Scientist: The target is an acyl-CoA thioester hydrolase from Actinomycetes: MAGMTSPARSTSRERTTRWTAPVRYAETDQQGVVFNAHYLTYCDEALAAFCIERGLGAFAEDVMLKSSTLTWAAGVRHGDRVDVDASCERVGRTSLLMRFVISVEGAICCEVDTTYVYAPDGEPMEVPHAARAVLV

The starting design is a 75-residue minibinder: QKKIEKEIEAISQKFSPKATRLFKKGSGGKTVYIVVPKSKKKEKYYVITFSNDPGGKTLTVTWVDEKDLKKLLKQ

Here is the predicted structure of the unmutated complex.
């Protein structure tokens, strides 16, 4: 897809997946500013895209958010098109650390660090070897 | 104030749609909210910390068990 930016040789630097979407009016307050909670949704979409590109769609459905920290440099408004660059920074025994960089026209608006836990039955389980081999 | 409560409710609905909410404000420059799940088993508490420091605005959402929650509340 056009949002896939992974040329062959640069896989370590191209271990990011970009998810892009327009900001919807319903996602904003009366001033046109995106509610903070919707940034978490943007990250979830980017995680799904990251995993799908790597053949891990089923894995993505089985992770649960353990912790997420969002740090804002600027707000995002209706009319903006957000770009969310997702990368996996580390894979632990039952968890993975994802980084999301949310930007508008190249300017960073929000940086997000999220730990997900693999928990297909609601309890943490060891990340499957097949997923581990592809996430990094 | 009321905008913050709407934000916390939206986050709470994302992780625990049936939750009974508990709000607790921290002193000392941070606001801490606790979302208590309505289901009694295998549910997680979510601790939402909102900070608006001069260095920037941060929001943290963390899934914790009851033991870790008690540590956080002791300060």
């Amino acid at each position: 897809m056009a949002g896939m930016t992974s040329p062959a040789r640069s896989t370590s630097r191209e271990r990011t997946t970009r998810w892009t979407a327009p900001v919807r009016y319903a996602e904003t307050d009366q001033q046109g500013v995106v509610f903070n909670a919707h940034y978490l949704t943007y990250c979830d979409e980017a995680l799904a895209a990251f995993c799908i590109e790597r053949g891990l769609g089923a894995f993505a459905e089985d992770v649960m958010l353990k912790s997420s920290t969002l740090t804002w440099a600027a707000g995002v408004r209706h009319g903006d098109r957000v770009d969310v660059d997702a990368s996996c920074e580390r894979v632990g025994r039952t968890s993975l650390l994802m980084r999301f960089v949310i930007s508008v026209e190249g300017a960073i608006c929000c940086e997000v660090d999220t730990t997900y836990v693999y928990a297909p039955d609601g309890e943490p389980m060891e990340v499957p070897h097949a997923a581990r081999a592809v996430l990094v | 104030q009321k905008k913050i409560e709407k934000e916390i409710e939206a986050i709470s609905q994302k992780f625990s749609p049936k939750a009974t909410r508990l709000f607790k404000k921290g002193s000392g420059g941070k606001t801490v909210y606790i979302v208590v799940p309505k289901s009694k088993k295998k549910e997680k508490y979510y601790v939402i910390t909102f900070s608006n420091d001069p260095g920037g605005k941060t929001l943290t959402v963390t899934w914790v068990d009851e033991k870790d929650l008690k540590k956080l509340l002791k300060q």

Where do they meet?

Colleague: The binder's first helix lies against target Phe35, Asn36, Ala37, Leu40 and Asp44. Its fourth strand pairs with the target strand running from Lys66 to Trp72. All structures and outcomes here are computed predictions about that interface, not measurements. Each step mutates the template, meaning the best binder so far.

Scientist: On the helix, Lys14 packs against target Leu40 and forms a salt bridge with Asp44. On the fourth strand, Trp63 touches target Met64, Lys66 and Val117. What do lysine 14 to tyrosine and tryptophan 63 to leucine do to affinity?

Colleague: They raise predicted affinity, so this becomes the template. Tyr14 packs against target Leu40 and hydrogen-bonds to Asp44. Leu63 gives up Val117 but keeps the strand pairing. Binder Tyr46 now reaches target Leu65, perhaps because the smaller leucine leaves room.

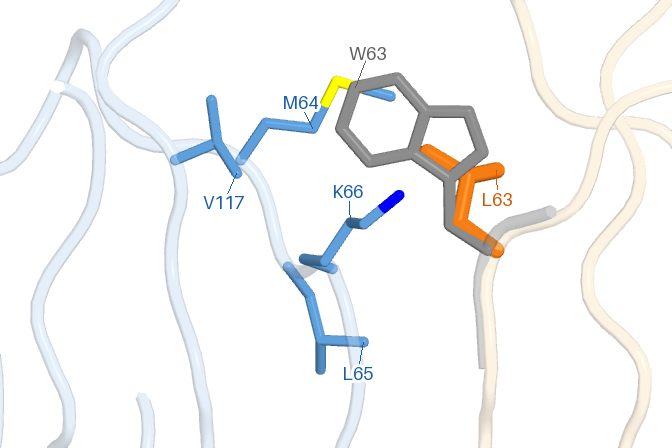
Tryptophan 63 to leucine near target Met64, Lys66 and Val117, with the old side chain gray, the new orange and the target blue. Here and below, any dashes link polar atoms that lie close in one sampled model; only those that persist from model to model count as bonds in the text.

Scientist: Helix residue Glu7 hydrogen-bonds to target Asn36, Ala10 grazes Phe35, and strand residue Val61 rests on Leu65. How would you categorise glutamate 7 to alanine, alanine 10 to tyrosine and valine 61 to methionine?

Colleague: Affinity-reducing, in the prediction. Tyr10 hydrogen-bonds to target His38, but Ala7 loses the Asn36 bonds and Met61 leaves Leu65. Those losses probably outweigh the gain.

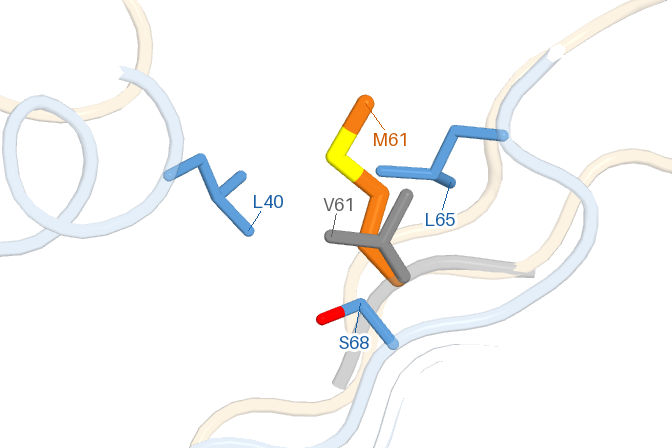
Valine 61 to methionine near target Leu40, Leu65 and Ser68.

Scientist: Helix residue Lys3 forms a salt bridge with target Asp29, and Glu7 sits on Phe35 and Asn36. Are lysine 3 to arginine and glutamate 7 to aspartate likely to hurt?

Colleague: Yes, they are predicted to. Both keep their charges and add hydrogen bonds to the target backbone, yet binder Tyr46 and Val61 stop packing against target Leu65. That distant loss may be the cost.

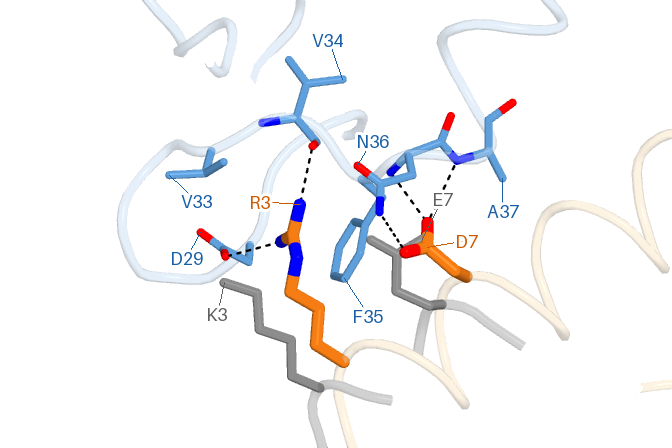
Lysine 3 to arginine and glutamate 7 to aspartate near target Asp29, Phe35 and Asn36.

Scientist: Tyr46, on the third strand, packs against target Leu65 and hydrogen-bonds to its backbone. Good or bad for binding: the same two mutations plus tyrosine 46 to aspartate?

Colleague: Very bad, by prediction. Asp46 makes no lasting contact. Since it alone separates this step from the previous one, it accounts for the extra drop, probably because a short, charged side chain cannot cover a leucine.

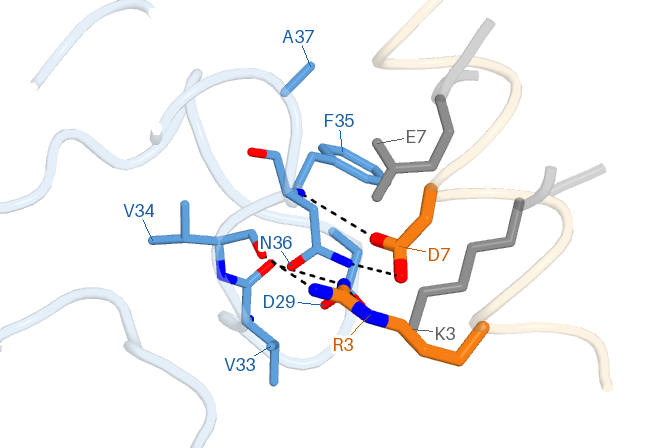
Lysine 3 to arginine and glutamate 7 to aspartate near target Asp29, Val33 and Asn36.

Scientist: Tyr14 bonds to target Asp44, and Thr58, on the fourth strand, touches target Thr71. What happens with tyrosine 14 to phenylalanine and threonine 58 to isoleucine?

Colleague: Modelled binding weakens. Phe14 still packs against target Leu40 but lacks the hydroxyl for Asp44, while Ile58 only brushes the target strand. Either could contribute.

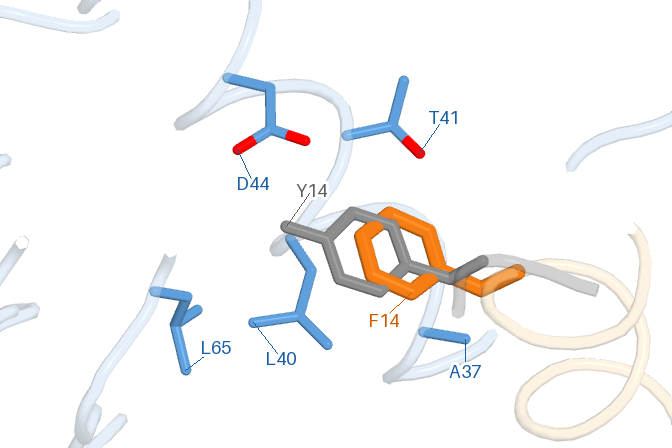
Tyrosine 14 to phenylalanine near target Leu40, Thr41 and Asp44.

Scientist: Glu7 holds target Asn36, strand residue Leu59 covers Leu70 and Trp72, and Leu63 touches Met64 and Lys66. What do glutamate 7 to glycine, leucine 59 to valine and leucine 63 to isoleucine do to affinity?

Colleague: They reduce predicted affinity. Gly7 loses the hydrogen bonds, Val59 no longer packs against target Leu70, and Ile63 shifts to Leu65. The salt bridge to target Asp29 also goes, so glycine may loosen the helix's start.

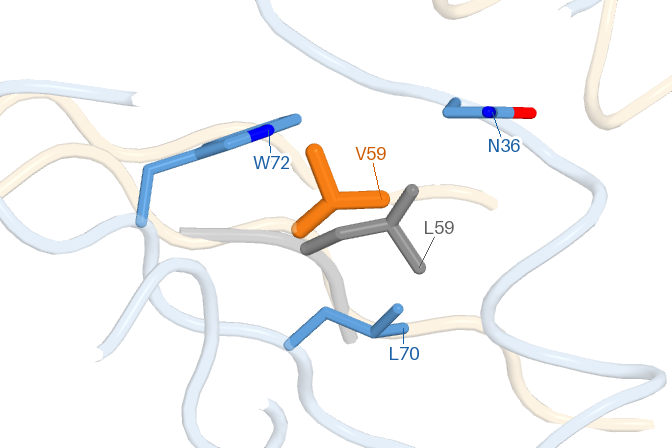
Leucine 59 to valine near target Asn36, Leu70 and Trp72.

Scientist: Tyr14 contacts target Leu40 and Asp44. Lys57, on the fourth strand, bonds to target Asn36 and lies against Trp72. Which category fits tyrosine 14 to asparagine with lysine 57 to asparagine?

Colleague: Affinity-reducing, as computed. Asn14 hardly reaches the target, and Asn57 keeps Trp72 but loses Asn36. Both side chains may simply be too short.

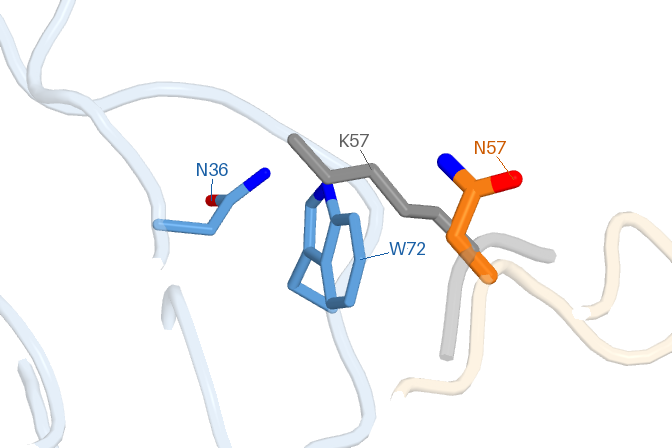
Lysine 57 to asparagine near target Asn36 and Trp72.

Scientist: Ala10 grazes target Phe35, Tyr46 holds Leu65, and Leu63 pairs with the Lys66 backbone. Would alanine 10 to proline, tyrosine 46 to valine and leucine 63 to proline hurt?

Colleague: Yes, severely, the prediction says. Pro10 gains packing, but Val46 loses contact and Pro63 loses the strand pairing. Proline has no backbone NH to donate, so it likely disturbs both helix and strand.

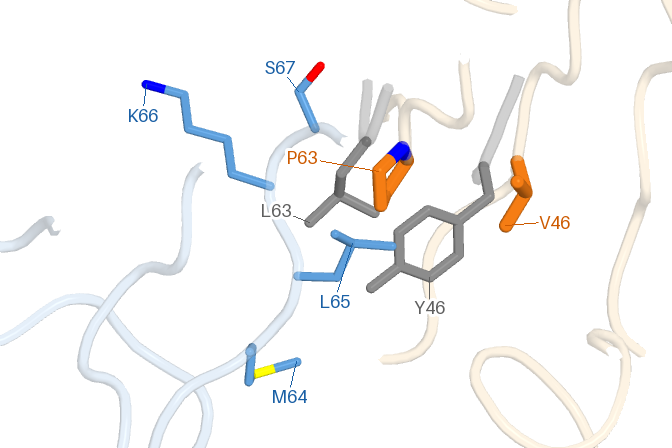
Leucine 63 to proline and tyrosine 46 to valine near target Met64, Leu65 and Lys66.

Scientist: Ala10 has only that glancing contact, while loop residue Ser39 and third-strand Ile48 have no steady one. Good or bad: alanine 10 to leucine, serine 39 to isoleucine and isoleucine 48 to valine?

Colleague: Good for predicted binding, and all three enter the template. Leu10 packs against target Phe35 and Ile39 against Met64, while Val48 stays out of contact. Binder Lys40 gains a salt bridge to target Asp62. Covering two hydrophobic side chains plausibly helps, though no mutation is isolated.

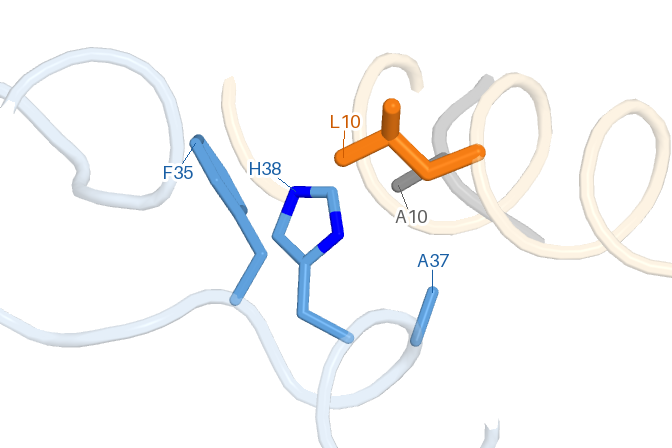
Alanine 10 to leucine near target Phe35, Ala37 and His38.

Scientist: Tyr46 holds target Leu65, Thr58 touches Thr71, and fourth-strand Thr60 skims Thr69. What happens with tyrosine 46 to arginine, threonine 58 to valine and threonine 60 to isoleucine?

Colleague: Predicted binding gets much weaker. Ile60 packs against target Thr69, and Val58 makes little contact. Arg46 keeps the Leu65 hydrogen bond without the packing, and binder Lys40 and Lys44 lose contacts. The bond alone may not replace the ring.

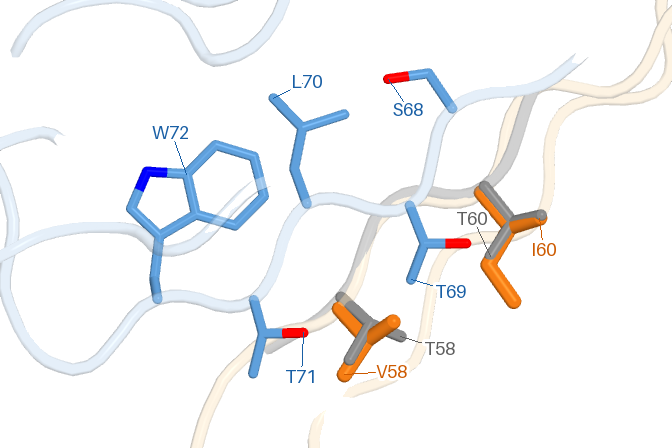
Threonine 58 to valine and threonine 60 to isoleucine near target Thr69 and Thr71.

Scientist: Leu10 rests on target Phe35. Loop residue Ser27 and second-helix Asp68 have no stable contact. What do leucine 10 to arginine, serine 27 to arginine and aspartate 68 to glutamate do to affinity?

Colleague: They lower it in the model. Arg10 keeps target Phe35 and bonds to the Ala26 backbone, while the other two stay away. Binder Lys3 and Lys40 lose some packing, but the contacts don't clearly explain the drop.

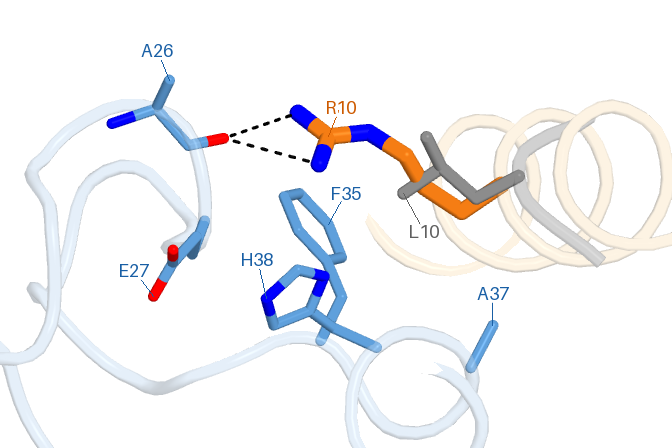
Leucine 10 to arginine near target Ala26, Phe35 and His38.

Scientist: Loop residue Lys40 contacts target Asp62, Asp121 and Gly122. Lys57 bonds to target Asn36, and fourth-strand Thr62 brushes Ser67. How do you categorise lysine 40 to histidine, lysine 57 to tyrosine and threonine 62 to glutamine?

Colleague: Predicted to be affinity-reducing. Tyr57 loses target Asn36, and Gln62 stays marginal. His40 disengages, and binder Lys42 loses its salt bridge to target Glu123. Less positive charge beside this acidic patch may be responsible.

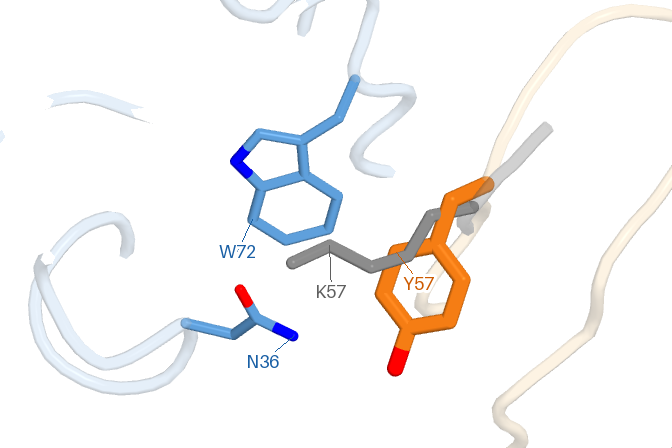
Lysine 57 to tyrosine near target Asn36 and Trp72.

Scientist: Tyr46 still bonds to target Leu65, and Lys57 to Asn36. Are tyrosine 46 to phenylalanine and lysine 57 to leucine likely to hurt?

Colleague: Yes, that is the prediction. Both side-chain hydrogen bonds vanish, and Phe46 scarcely meets target Leu65, though Leu57 keeps Trp72. Binder Lys40 and Lys44 also lose contacts, so the damage may extend beyond those bonds.

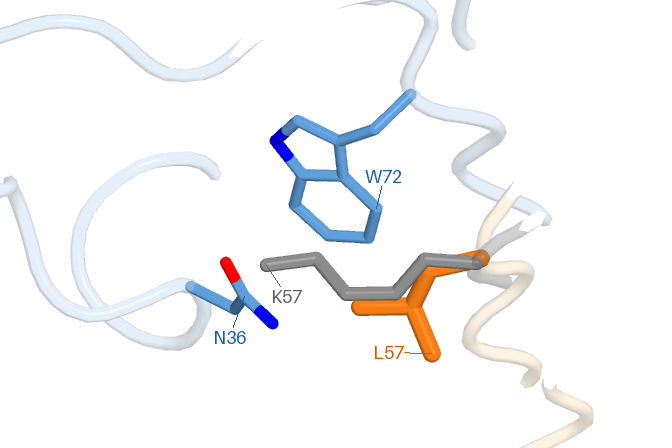
Lysine 57 to leucine near target Asn36 and Trp72.

Scientist: Helix residue Ile11 touches target Ala37. On the third strand, Lys44 contacts target Met64, Gly122 and Glu123, and Phe50 grazes Asn36. Good or bad: isoleucine 11 to methionine, lysine 44 to tryptophan and phenylalanine 50 to histidine?

Colleague: Bad for modelled binding. Met11 adds target Asn36 and Leu40, and His50 changes little, but Trp44 loses all three partners. A rigid ring probably cannot reach as lysine does.

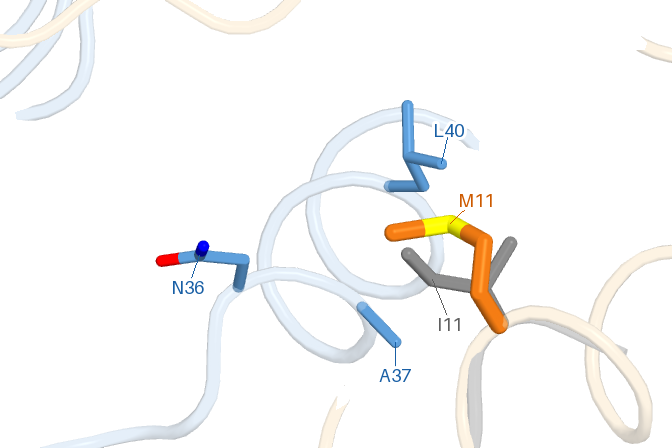
Isoleucine 11 to methionine near target Asn36, Ala37 and Leu40.

Scientist: Lys44 has those same partners, Thr58 touches target Thr71, and helix residue Glu9 has no steady partner. What happens with glutamate 9 to glutamine, lysine 44 to arginine and threonine 58 to lysine?

Colleague: Predicted binding improves, giving a new template. Arg44 keeps target Met64 and Gly122, Lys58 packs against Thr69, and Gln9 stays free. Salt bridges from positions 40 and 44 disappear, so contacts explain little. Greater net positive charge may suit the acidic surface.

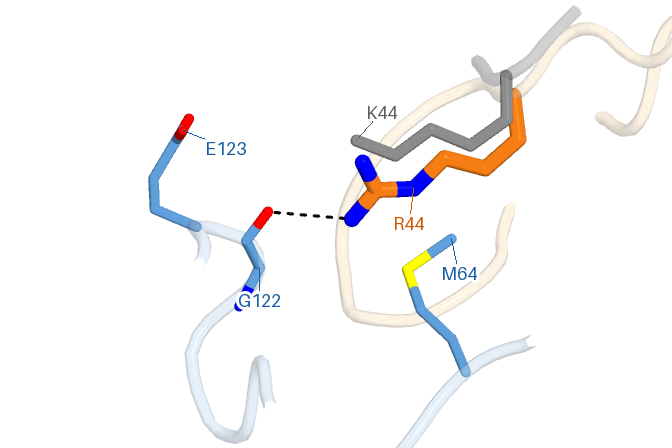
Lysine 44 to arginine near target Met64, Gly122 and Glu123.

Scientist: Here Lys3 still pairs with target Asp29, and Glu7 bonds to the Asn36 and Ala37 backbone. What do lysine 3 to arginine and glutamate 7 to aspartate do to affinity now?

Colleague: They leave predicted affinity about the same, so the template stays. Arg3 adds target Val34 and Phe35, and Asp7 keeps the backbone bonds. This time the packing against target Leu65 survives, which may explain the milder result.

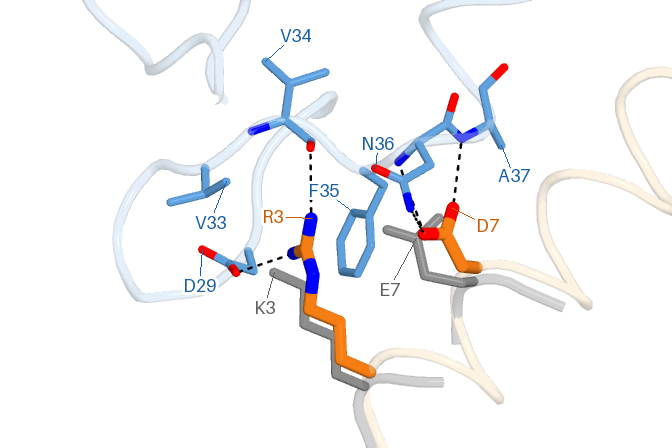
Lysine 3 to arginine and glutamate 7 to aspartate near target Asp29, Val34 and Asn36.

Scientist: Leu10 covers target Phe35, Arg44 contacts Met64 and Gly122, and Tyr46 holds Leu65. Which category fits leucine 10 to alanine, arginine 44 to histidine and tyrosine 46 to histidine?

Colleague: Strongly affinity-reducing, as predicted. Ala10 and His44 barely reach the target, and His46 keeps only its hydrogen bond. Losing packing at three hydrophobic spots together is the likely cause.

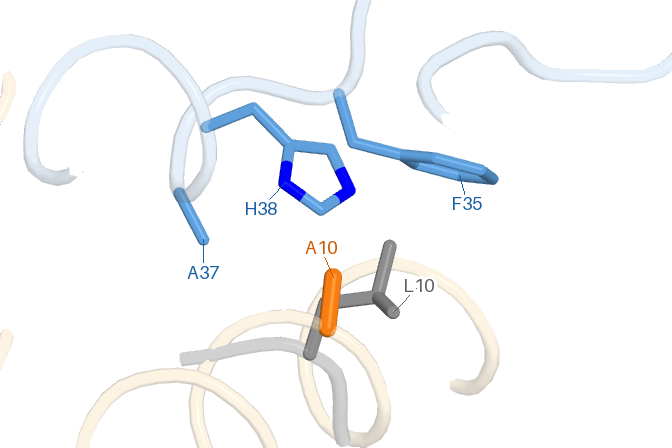
Leucine 10 to alanine near target Phe35, Ala37 and His38.

Scientist: With Tyr46 bonded to target Leu65 and Lys57 to Asn36, would tyrosine 46 to phenylalanine and lysine 57 to leucine hurt this template?

Colleague: No, the predicted interaction stays roughly the same, and the template stands. Both hydrogen bonds go again, but Phe46 now packs against target Leu65 and Leu57 keeps Trp72. That suggests the ring's packing matters more than the hydroxyl.

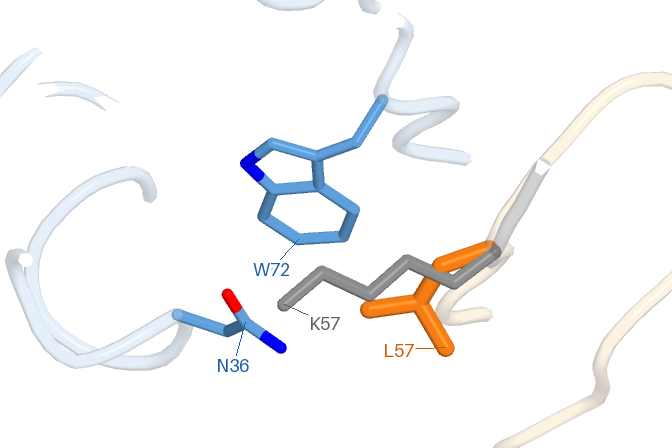
Lysine 57 to leucine near target Asn36 and Trp72.

Scientist: Which design is best overall?

Colleague: The template carrying Gln9, Leu10, Tyr14, Ile39, Arg44, Val48, Lys58 and Leu63. Its interface is confidently modelled, and it is predicted to bind far better than the start: QKKIEKEIQLISQYFSPKATRLFKKGSGGKTVYIVVPKIKKKERYYVVTFSNDPGGKKLTVTLVDEKDLKKLLKQ

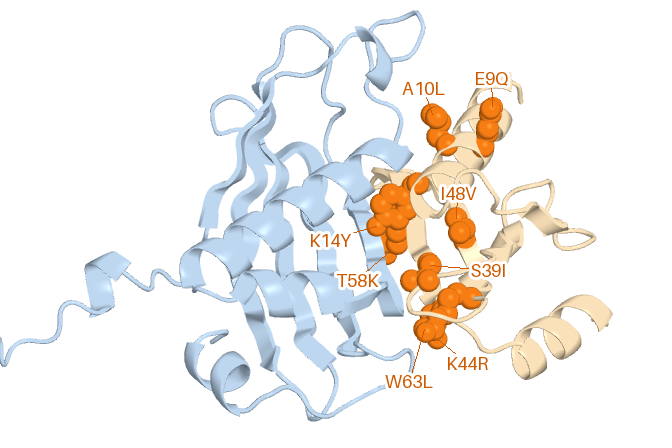
The final complex, with the target pale blue, the binder pale orange and side chains that differ from the start as orange spheres.

Scientist: What does this target want from a binder?

Colleague: The predictions favor backbone pairing through binder positions 57, 59, 61 and 63, with an aromatic ring at 46 packed against target Leu65. On the helix, they favor a positive residue at 3 for target Asp29, an acidic one at 7 for Asn36, leucine at 10 for Phe35 and tyrosine at 14 for Leu40 and Asp44. Isoleucine at 39 suits target Met64, and long, positive side chains at 40 to 42 and 44 suit the acidic patches around target Asp62 and Glu123.

They disfavor proline in the helix or paired strand, shrinking positions 7 or 14 until they lose their partners, rings at 40 or 44, and small or charged residues at 46. Most of these preferences are inferred from grouped mutations, and the same change can fare differently on another template.